Engineer: The binder covers a surface of loops and short helical stretches on a DUF5615 domain-containing protein, where acidic side chains and histidines lie beside nonpolar ones.

The target sequence is: MTVLLDHDVPHSLRSEFPEGCEVVTAGYQGWADLDDAELLSKAEEEFETFVTLDTSLVHQQNVAPHNLGVVVIDVHPIVPDALKRHMGKVNSALSLAAEEKKTVVVSEDGISLLPS

The starting minibinder, 93 residues long, is: GFREIEVDSPDLEVVILLFVVYRGDAYITVEVTSKRDRLVELISYEILFDRDGNEIKRRKKPVLFRGRIRVFRVLYDAPDADGLRVRIVVLNQ

Structure prediction before any mutation:
Amino acid sequence: MTVLLDHDVPHSLRSEFPEGCEVVTAGYQGWADLDDAELLSKAEEEFETFVTLDTSLVHQQNVAPHNLGVVVIDVHPIVPDALKRHMGKVNSALSLAAEEKKTVVVSEDGISLLPS
Amino acid sequence: GFREIEVDSPDLEVVILLFVVYRGDAYITVEVTSKRDRLVELISYEILFDRDGNEIKRRKKPVLFRGRIRVFRVLYDAPDADGLRVRIVVLNQ
Repeated sequence: MTVLLDHDVPHSLRSEFPEGCEVVTAGYQGWADLDDAELLSKAEEEFETFVTLDTSLVHQQNVAPHNLGVVVIDVHPIVPDALKRHMGKVNSALSLAAEEKKTVVVSEDGISLLPS
Repeated sequence: GFREIEVDSPDLEVVILLFVVYRGDAYITVEVTSKRDRLVELISYEILFDRDGNEIKRRKKPVLFRGRIRVFRVLYDAPDADGLRVRIVVLNQ
């Protein structure tokens, strides 16, 4: 599975993804400062899944990609040690998002698949 | 360290929810709330300063949203970051 991490997802989380995942950061791709629509368009072309902290994507229906699974991490704080505690949920969300080609939100309470 | 906000529009409320340095990287969360009943297009600047007031690193990124957004930024390799200035410049009047 190919996974793009949004630039502002802590890069140290890469080691928390399953061994079958090829995880690339937006910074490595030179995409760190793209707007959301442009970033999602490029991600859809090259990756199966995209992981972000940007909860505004939940509300932006007209930029939703059809061939990209999206995971939105909505737990806080976003520092690495805190986020690592939720990686079980993040990895479950990643599998579901990839399978459905839809957006899955990770919250304190669990994961939620958003309707298309 | 200091936390300053510069906003060029009275229609936006800006709050710094998080500014911490963790293992040499700066983690910033900013919440922007708009009173406008339309899309907001802005540029967000996150500017880091050391304890002597010298700028050490900055980042800028366009943001497009309606209503309220949380902006998350990581500035890598900023172990001396002590002060933060968030500057918001609205592009669409």

How are the candidates judged?

Analyst: All structures and changes in binding come from computation, with none measured. Each candidate carries substitutions in the binder and is compared with the parent, the best design so far.

Engineer: What happens with Tyr22Phe and Tyr76Phe?

Analyst: That candidate is predicted to bind far worse. In the parent, Tyr22 on strand 2 lies against target Pro80 and hydrogen-bonds to target Asp81. The binder's loop residue Tyr76 rests on target His7 and His11, hydrogen-bonding to the latter. Phenylalanine lacks the hydroxyl, so lost hydrogen bonds may be responsible, but no reliable pose emerges and neither substitution is isolated.

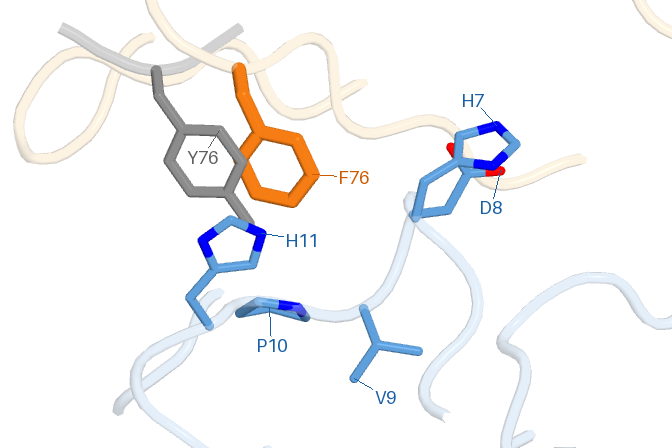
Tyr76Phe beside target His7 through His11, with the old side chain gray, the new one orange and target residues blue. Dashes in these pictures mark polar contacts in a single prediction; a bond that most other predictions lack is treated as absent in the text.

Engineer: And Ile69Arg with Tyr76Met?

Analyst: It is expected to be a much weaker binder. Ile69, on strand 6, contacts target Ser56 in the parent. Arginine brings a long, charged chain to that spot, while methionine removes the ring and hydroxyl facing the target histidines. Either could hurt, though the complex is too uncertain to say which.

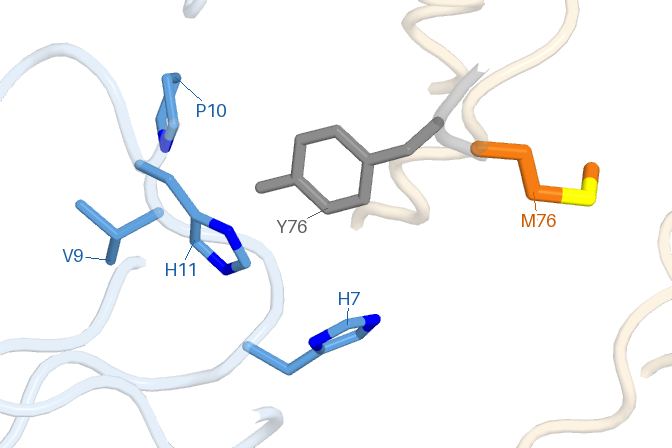
Tyr76Met, overlaid on the parent's pose, near target His7, Val9, Pro10 and His11.

Engineer: What about Arg70Ser alone?

Analyst: It is predicted to be neutral, so the parent stays. Arg70 on strand 6 only grazes target His76, and serine only grazes target Thr55. In this pose there seems little to lose.

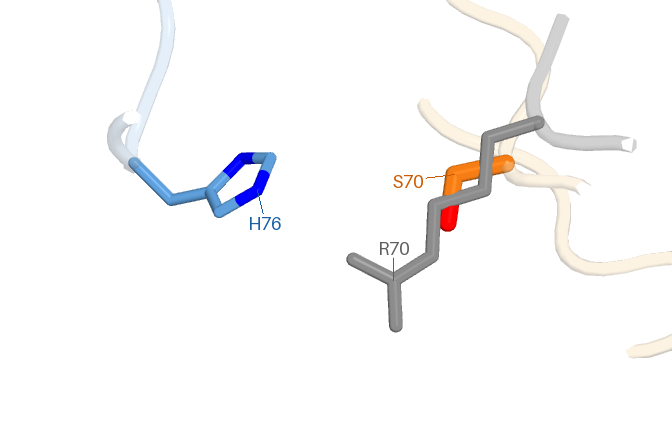
Arg70Ser beside target His76.

Engineer: How do Tyr27Val and Phe72Thr fare?

Analyst: They are predicted to weaken binding greatly. Tyr27 on strand 3 covers target Pro10, Val79 and Pro80, and Phe72 on strand 6 meets target Leu53, His76 and Ile78. Short, branched side chains probably cannot cover this largely nonpolar surface as the rings do, although there is no dependable pose to confirm it.

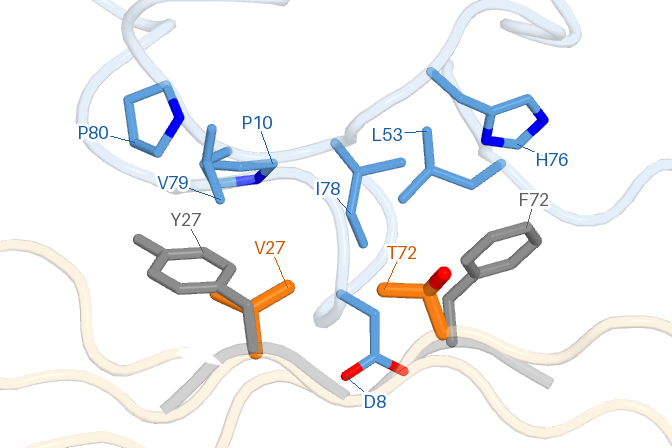
Phe72Thr and Tyr27Val, overlaid on the parent's pose, near target Pro10, Leu53, His76, Ile78, Val79 and Pro80.

Engineer: And Ile69Phe with Arg73Leu?

Analyst: This candidate underperforms in silico. Both sit on strand 6: phenylalanine adds bulk where isoleucine meets target Ser56, and leucine cannot form arginine's salt bridge to target Asp8. Crowding or the missing charge could explain it, but the binder's placement is uncertain.

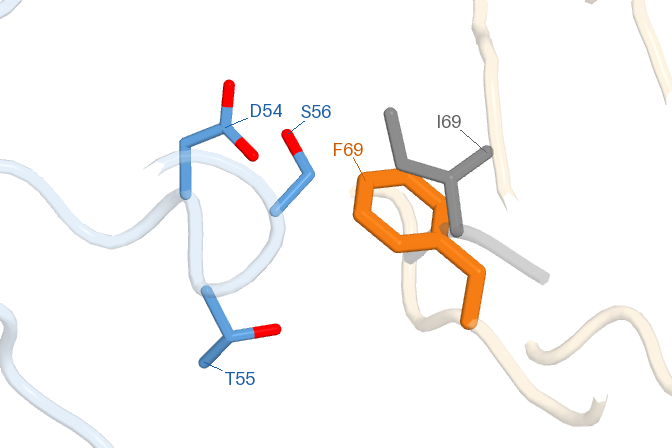
Ile69Phe near target Asp54, Thr55 and Ser56.

Engineer: What do Arg23Asp and Val30Ala do?

Analyst: Together they are predicted to strengthen binding, and both pass into the new parent. Neither position 23, in a loop, nor position 30, on strand 3, holds a steady target contact before or after. The contacts do not explain the gain.

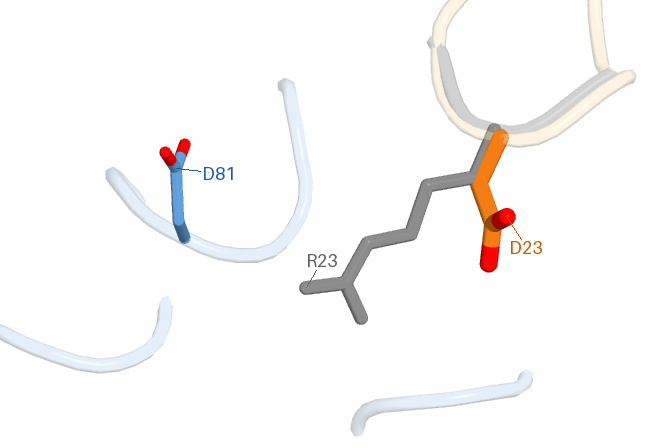
Arg23Asp with target Asp81.

Engineer: How about Lys61Tyr and Ile69Lys?

Analyst: The pair is predicted to be strongly deleterious. Lys61 on strand 5 forms a salt bridge with target Asp6 and lies against target Asp33. Tyrosine removes a positive charge from that acidic patch, while lysine at 69 puts one at the Ser56 contact of the target. Both are plausible costs, with no trustworthy pose to separate them.

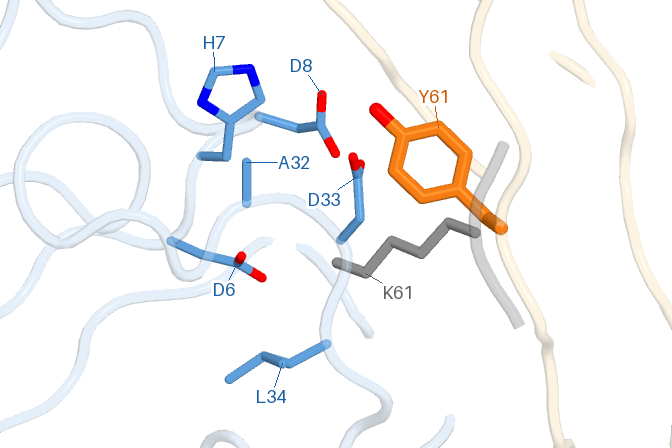
Lys61Tyr, overlaid on the parent's pose, near target Asp6, His7, Asp8 and Asp33.

Engineer: And Leu39Pro?

Analyst: Predicted binding is about unchanged, and leucine stays. Neither residue makes a lasting target contact, and this binder loop presumably accommodates proline's restricted backbone.

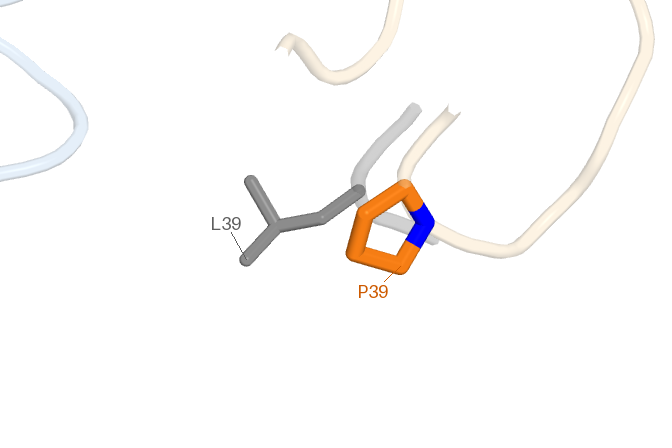
Leu39Pro, with no target residue close enough to draw.

Engineer: What comes of Lys60Met with Tyr76Trp?

Analyst: A weaker binder is expected. Lys60 on strand 5 brushes target Asp33, whereas methionine has no steady contact. Tryptophan lies against target His7, Pro10 and His11, but trades the hydrogen bonds with His11 for one to the His7 backbone. Elsewhere, binder Tyr22, Arg59 and Pro62 lose contacts with target Asp81, Asp33 and Asp35, respectively. The larger ring may unsettle the wider interface, though Lys60Met could contribute.

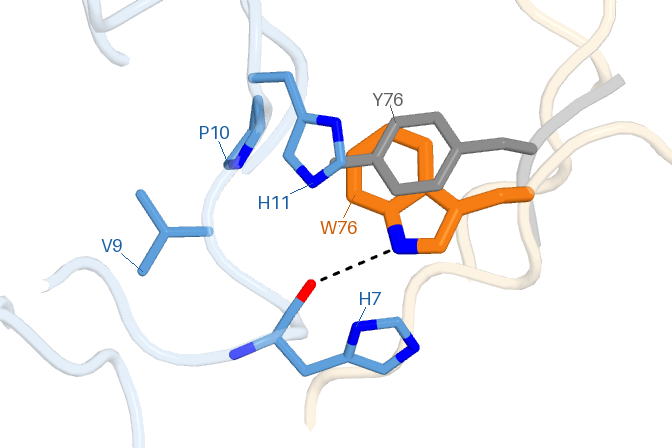
Tyr76Trp near target His7, Val9, Pro10 and His11.

Engineer: And Tyr22Leu with Glu41Leu?

Analyst: This candidate outperforms the parent in silico and replaces it. Binder position 22 moves from target Pro80 and Asp81 to target Val79, a natural nonpolar partner for leucine. Position 41, on strand 4, has no steady target contact either way. The new packing may help, but the credit belongs to the pair. Evidently the hydroxyl at 22 is dispensable here.

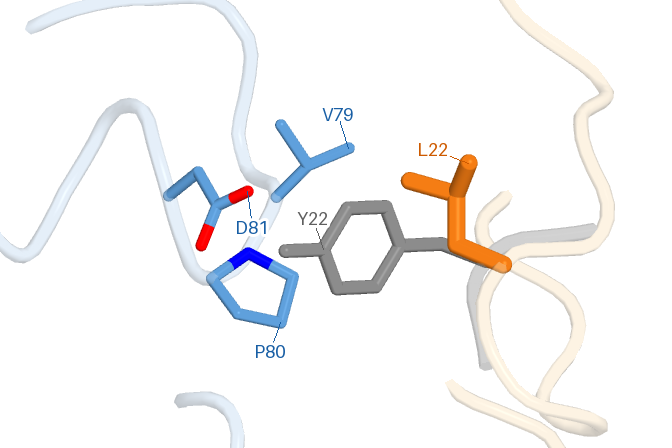
Tyr22Leu near target Val79, Pro80 and Asp81.

Engineer: What about Phe72His alone?

Analyst: It is predicted to bind far better and becomes the parent. Histidine keeps the packing against target Leu53 and Ile78, gives up target His76, and adds a hydrogen bond to target Asp74. A ring with polar nitrogens seems to suit this boundary between nonpolar and acidic surface.

The pose also shifts. Binder Leu18 now meets target Pro77, binder Tyr27 exchanges target Pro10 for Ile78, and binder Lys61 gains a salt bridge to target Asp36. Binder Arg59 and Pro62 let go of target Asp33 and Asp35. The gain belongs to this substitution, but may reflect the whole rearrangement.

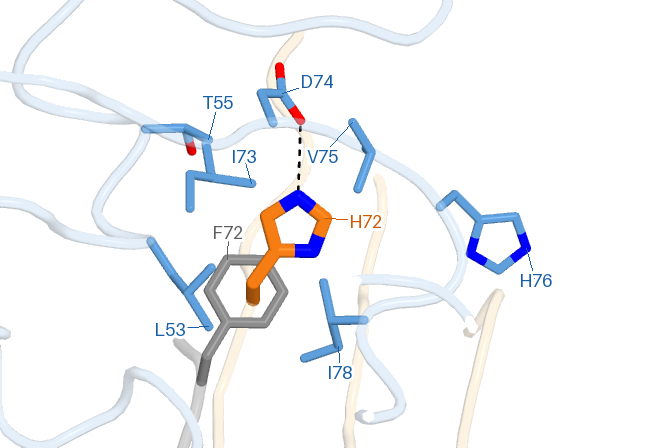
Phe72His among target Leu53, Thr55, Asp74, His76 and Ile78.

Engineer: How do Arg66Leu and Val74Ile compare?

Analyst: They perform about like the parent in silico and are not kept. Loop position 66 retains its hydrogen bond to target His59, made through the binder's backbone. On strand 6, isoleucine contacts target Pro10 where valine contacts target Asp8. Target His59 gains binder Leu64 and loses binder Ile69, so the exchanges may balance.

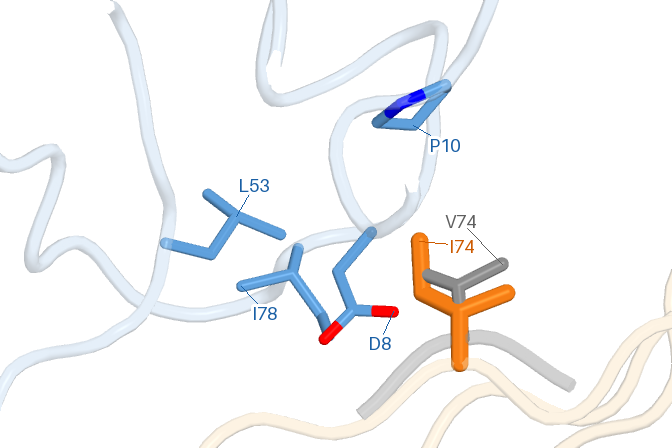
Val74Ile near target Asp8, Pro10, Leu53 and Ile78.

Engineer: And Arg59Lys with Arg66Ala?

Analyst: No real change in binding is predicted, so the parent stands. Lysine at 59, on strand 5, preserves the charge and the salt bridge to target Asp8. Alanine at 66 only skims target His59 in place of the hydrogen bond, and binder Ile69 loses that histidine too, apparently at little cost.

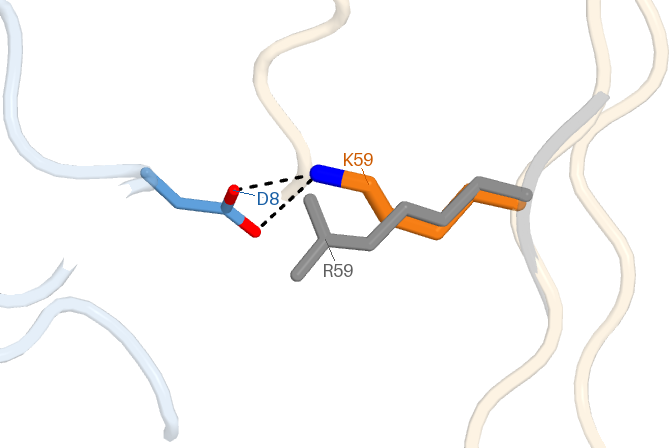
Arg59Lys beside target Asp8.

Engineer: What of Glu46Gln and Val74Leu?

Analyst: They are predicted to be neutral and are left behind. Position 46 on strand 4 has no steady target contact in either form. Leucine at 74 reaches target Pro10 as well as Asp8. Binder Arg73 takes over from Arg59 in the salt bridge to target Asp8, binder Lys61 gains packing with target Asp54, and binder Ile69 loses target His59. These look like compensating changes.

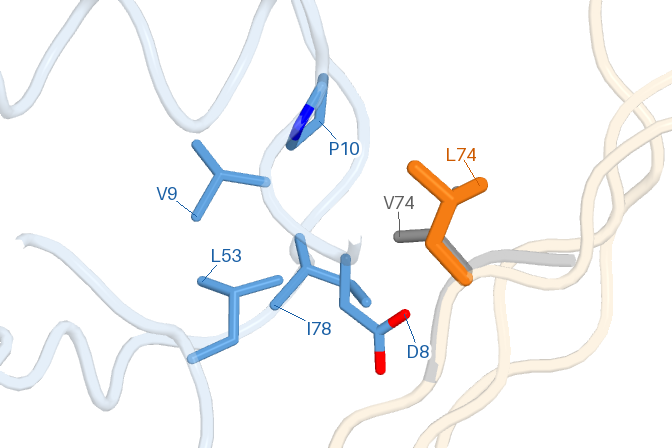
Val74Leu near target Asp8, Val9, Pro10, Leu53 and Ile78.

Engineer: And Val20Asp with Val71Met?

Analyst: Expected binding stays level, and neither is adopted. Val20 on strand 2 scarcely reaches target Val79, and aspartate makes no steady contact. Position 71 on strand 6 just brushes target Thr55 with either side chain. Both seem peripheral, although binder Lys61 again gains target Asp54 and binder Ile69 loses target His59.

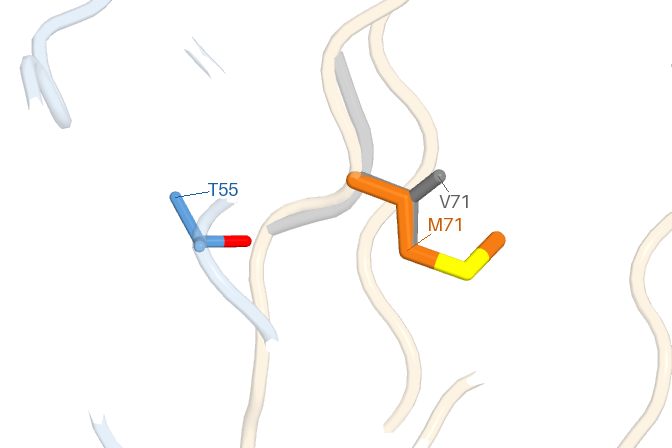
Val71Met beside target Thr55.

Engineer: What does Arg66Ile do alone?

Analyst: It is predicted to bind about as well as the parent, which remains. The backbone hydrogen bond to target His59 gives way to a glancing contact, and binder Ile69 loses its contact there. With the leucine and alanine candidates, this suggests that arginine's side chain contributes little at 66.

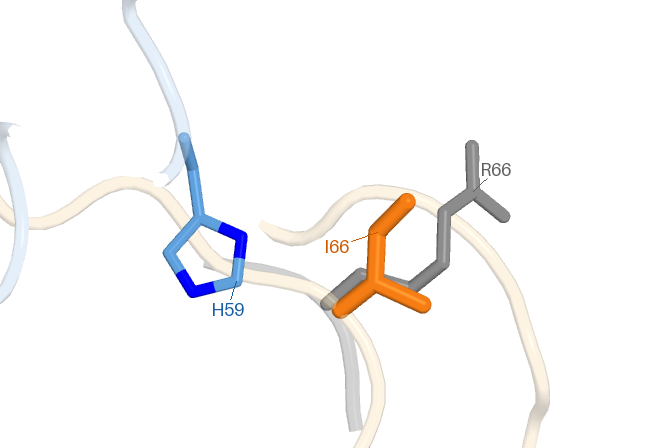
Arg66Ile beside target His59.

Engineer: Which design comes out best overall?

Analyst: The one carrying Tyr22Leu, Arg23Asp, Val30Ala, Glu41Leu and Phe72His. It is predicted to bind far better than the start, with a confidently modelled interface.

Its sequence is: GFREIEVDSPDLEVVILLFVVLDGDAYITAEVTSKRDRLVLLISYEILFDRDGNEIKRRKKPVLFRGRIRVHRVLYDAPDADGLRVRIVVLNQ

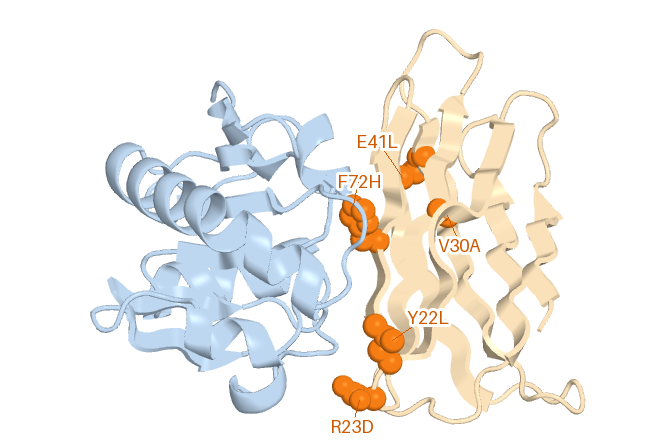
The whole final complex, with the target pale blue, the binder pale orange and side chains that differ from the start as orange spheres.

Engineer: So what does this target want from a binder?

Analyst: The predictions most clearly favor histidine at binder position 72, packing against target Leu53 and Ile78 while hydrogen-bonding to target Asp74. They also favor nonpolar or aromatic cover for the target loop from Pro77 to Pro80, supplied by binder Leu18, Leu22 and Tyr27, and positive charges at binder 59 and 61, facing target Asp8, Asp36 and Asp54.

Binder Ile69 lies against target Thr55, Ser56 and His59, and binder Tyr76 hydrogen-bonds to the target backbone at His7 and Val9. The binder's backbone at 64, 66 and 70 adds hydrogen bonds. Binder Arg70 now forms salt bridges with target Asp74 and Glu108, so its earlier tolerance of serine may no longer hold.

The predictions disfavor shrinking the binder's rings at 27 and 72, putting charge or a bulky ring at 69, replacing Tyr76, and removing the positive charge at 61 or 73. Each of those warnings comes from paired substitutions, so the blame on any one position remains an inference.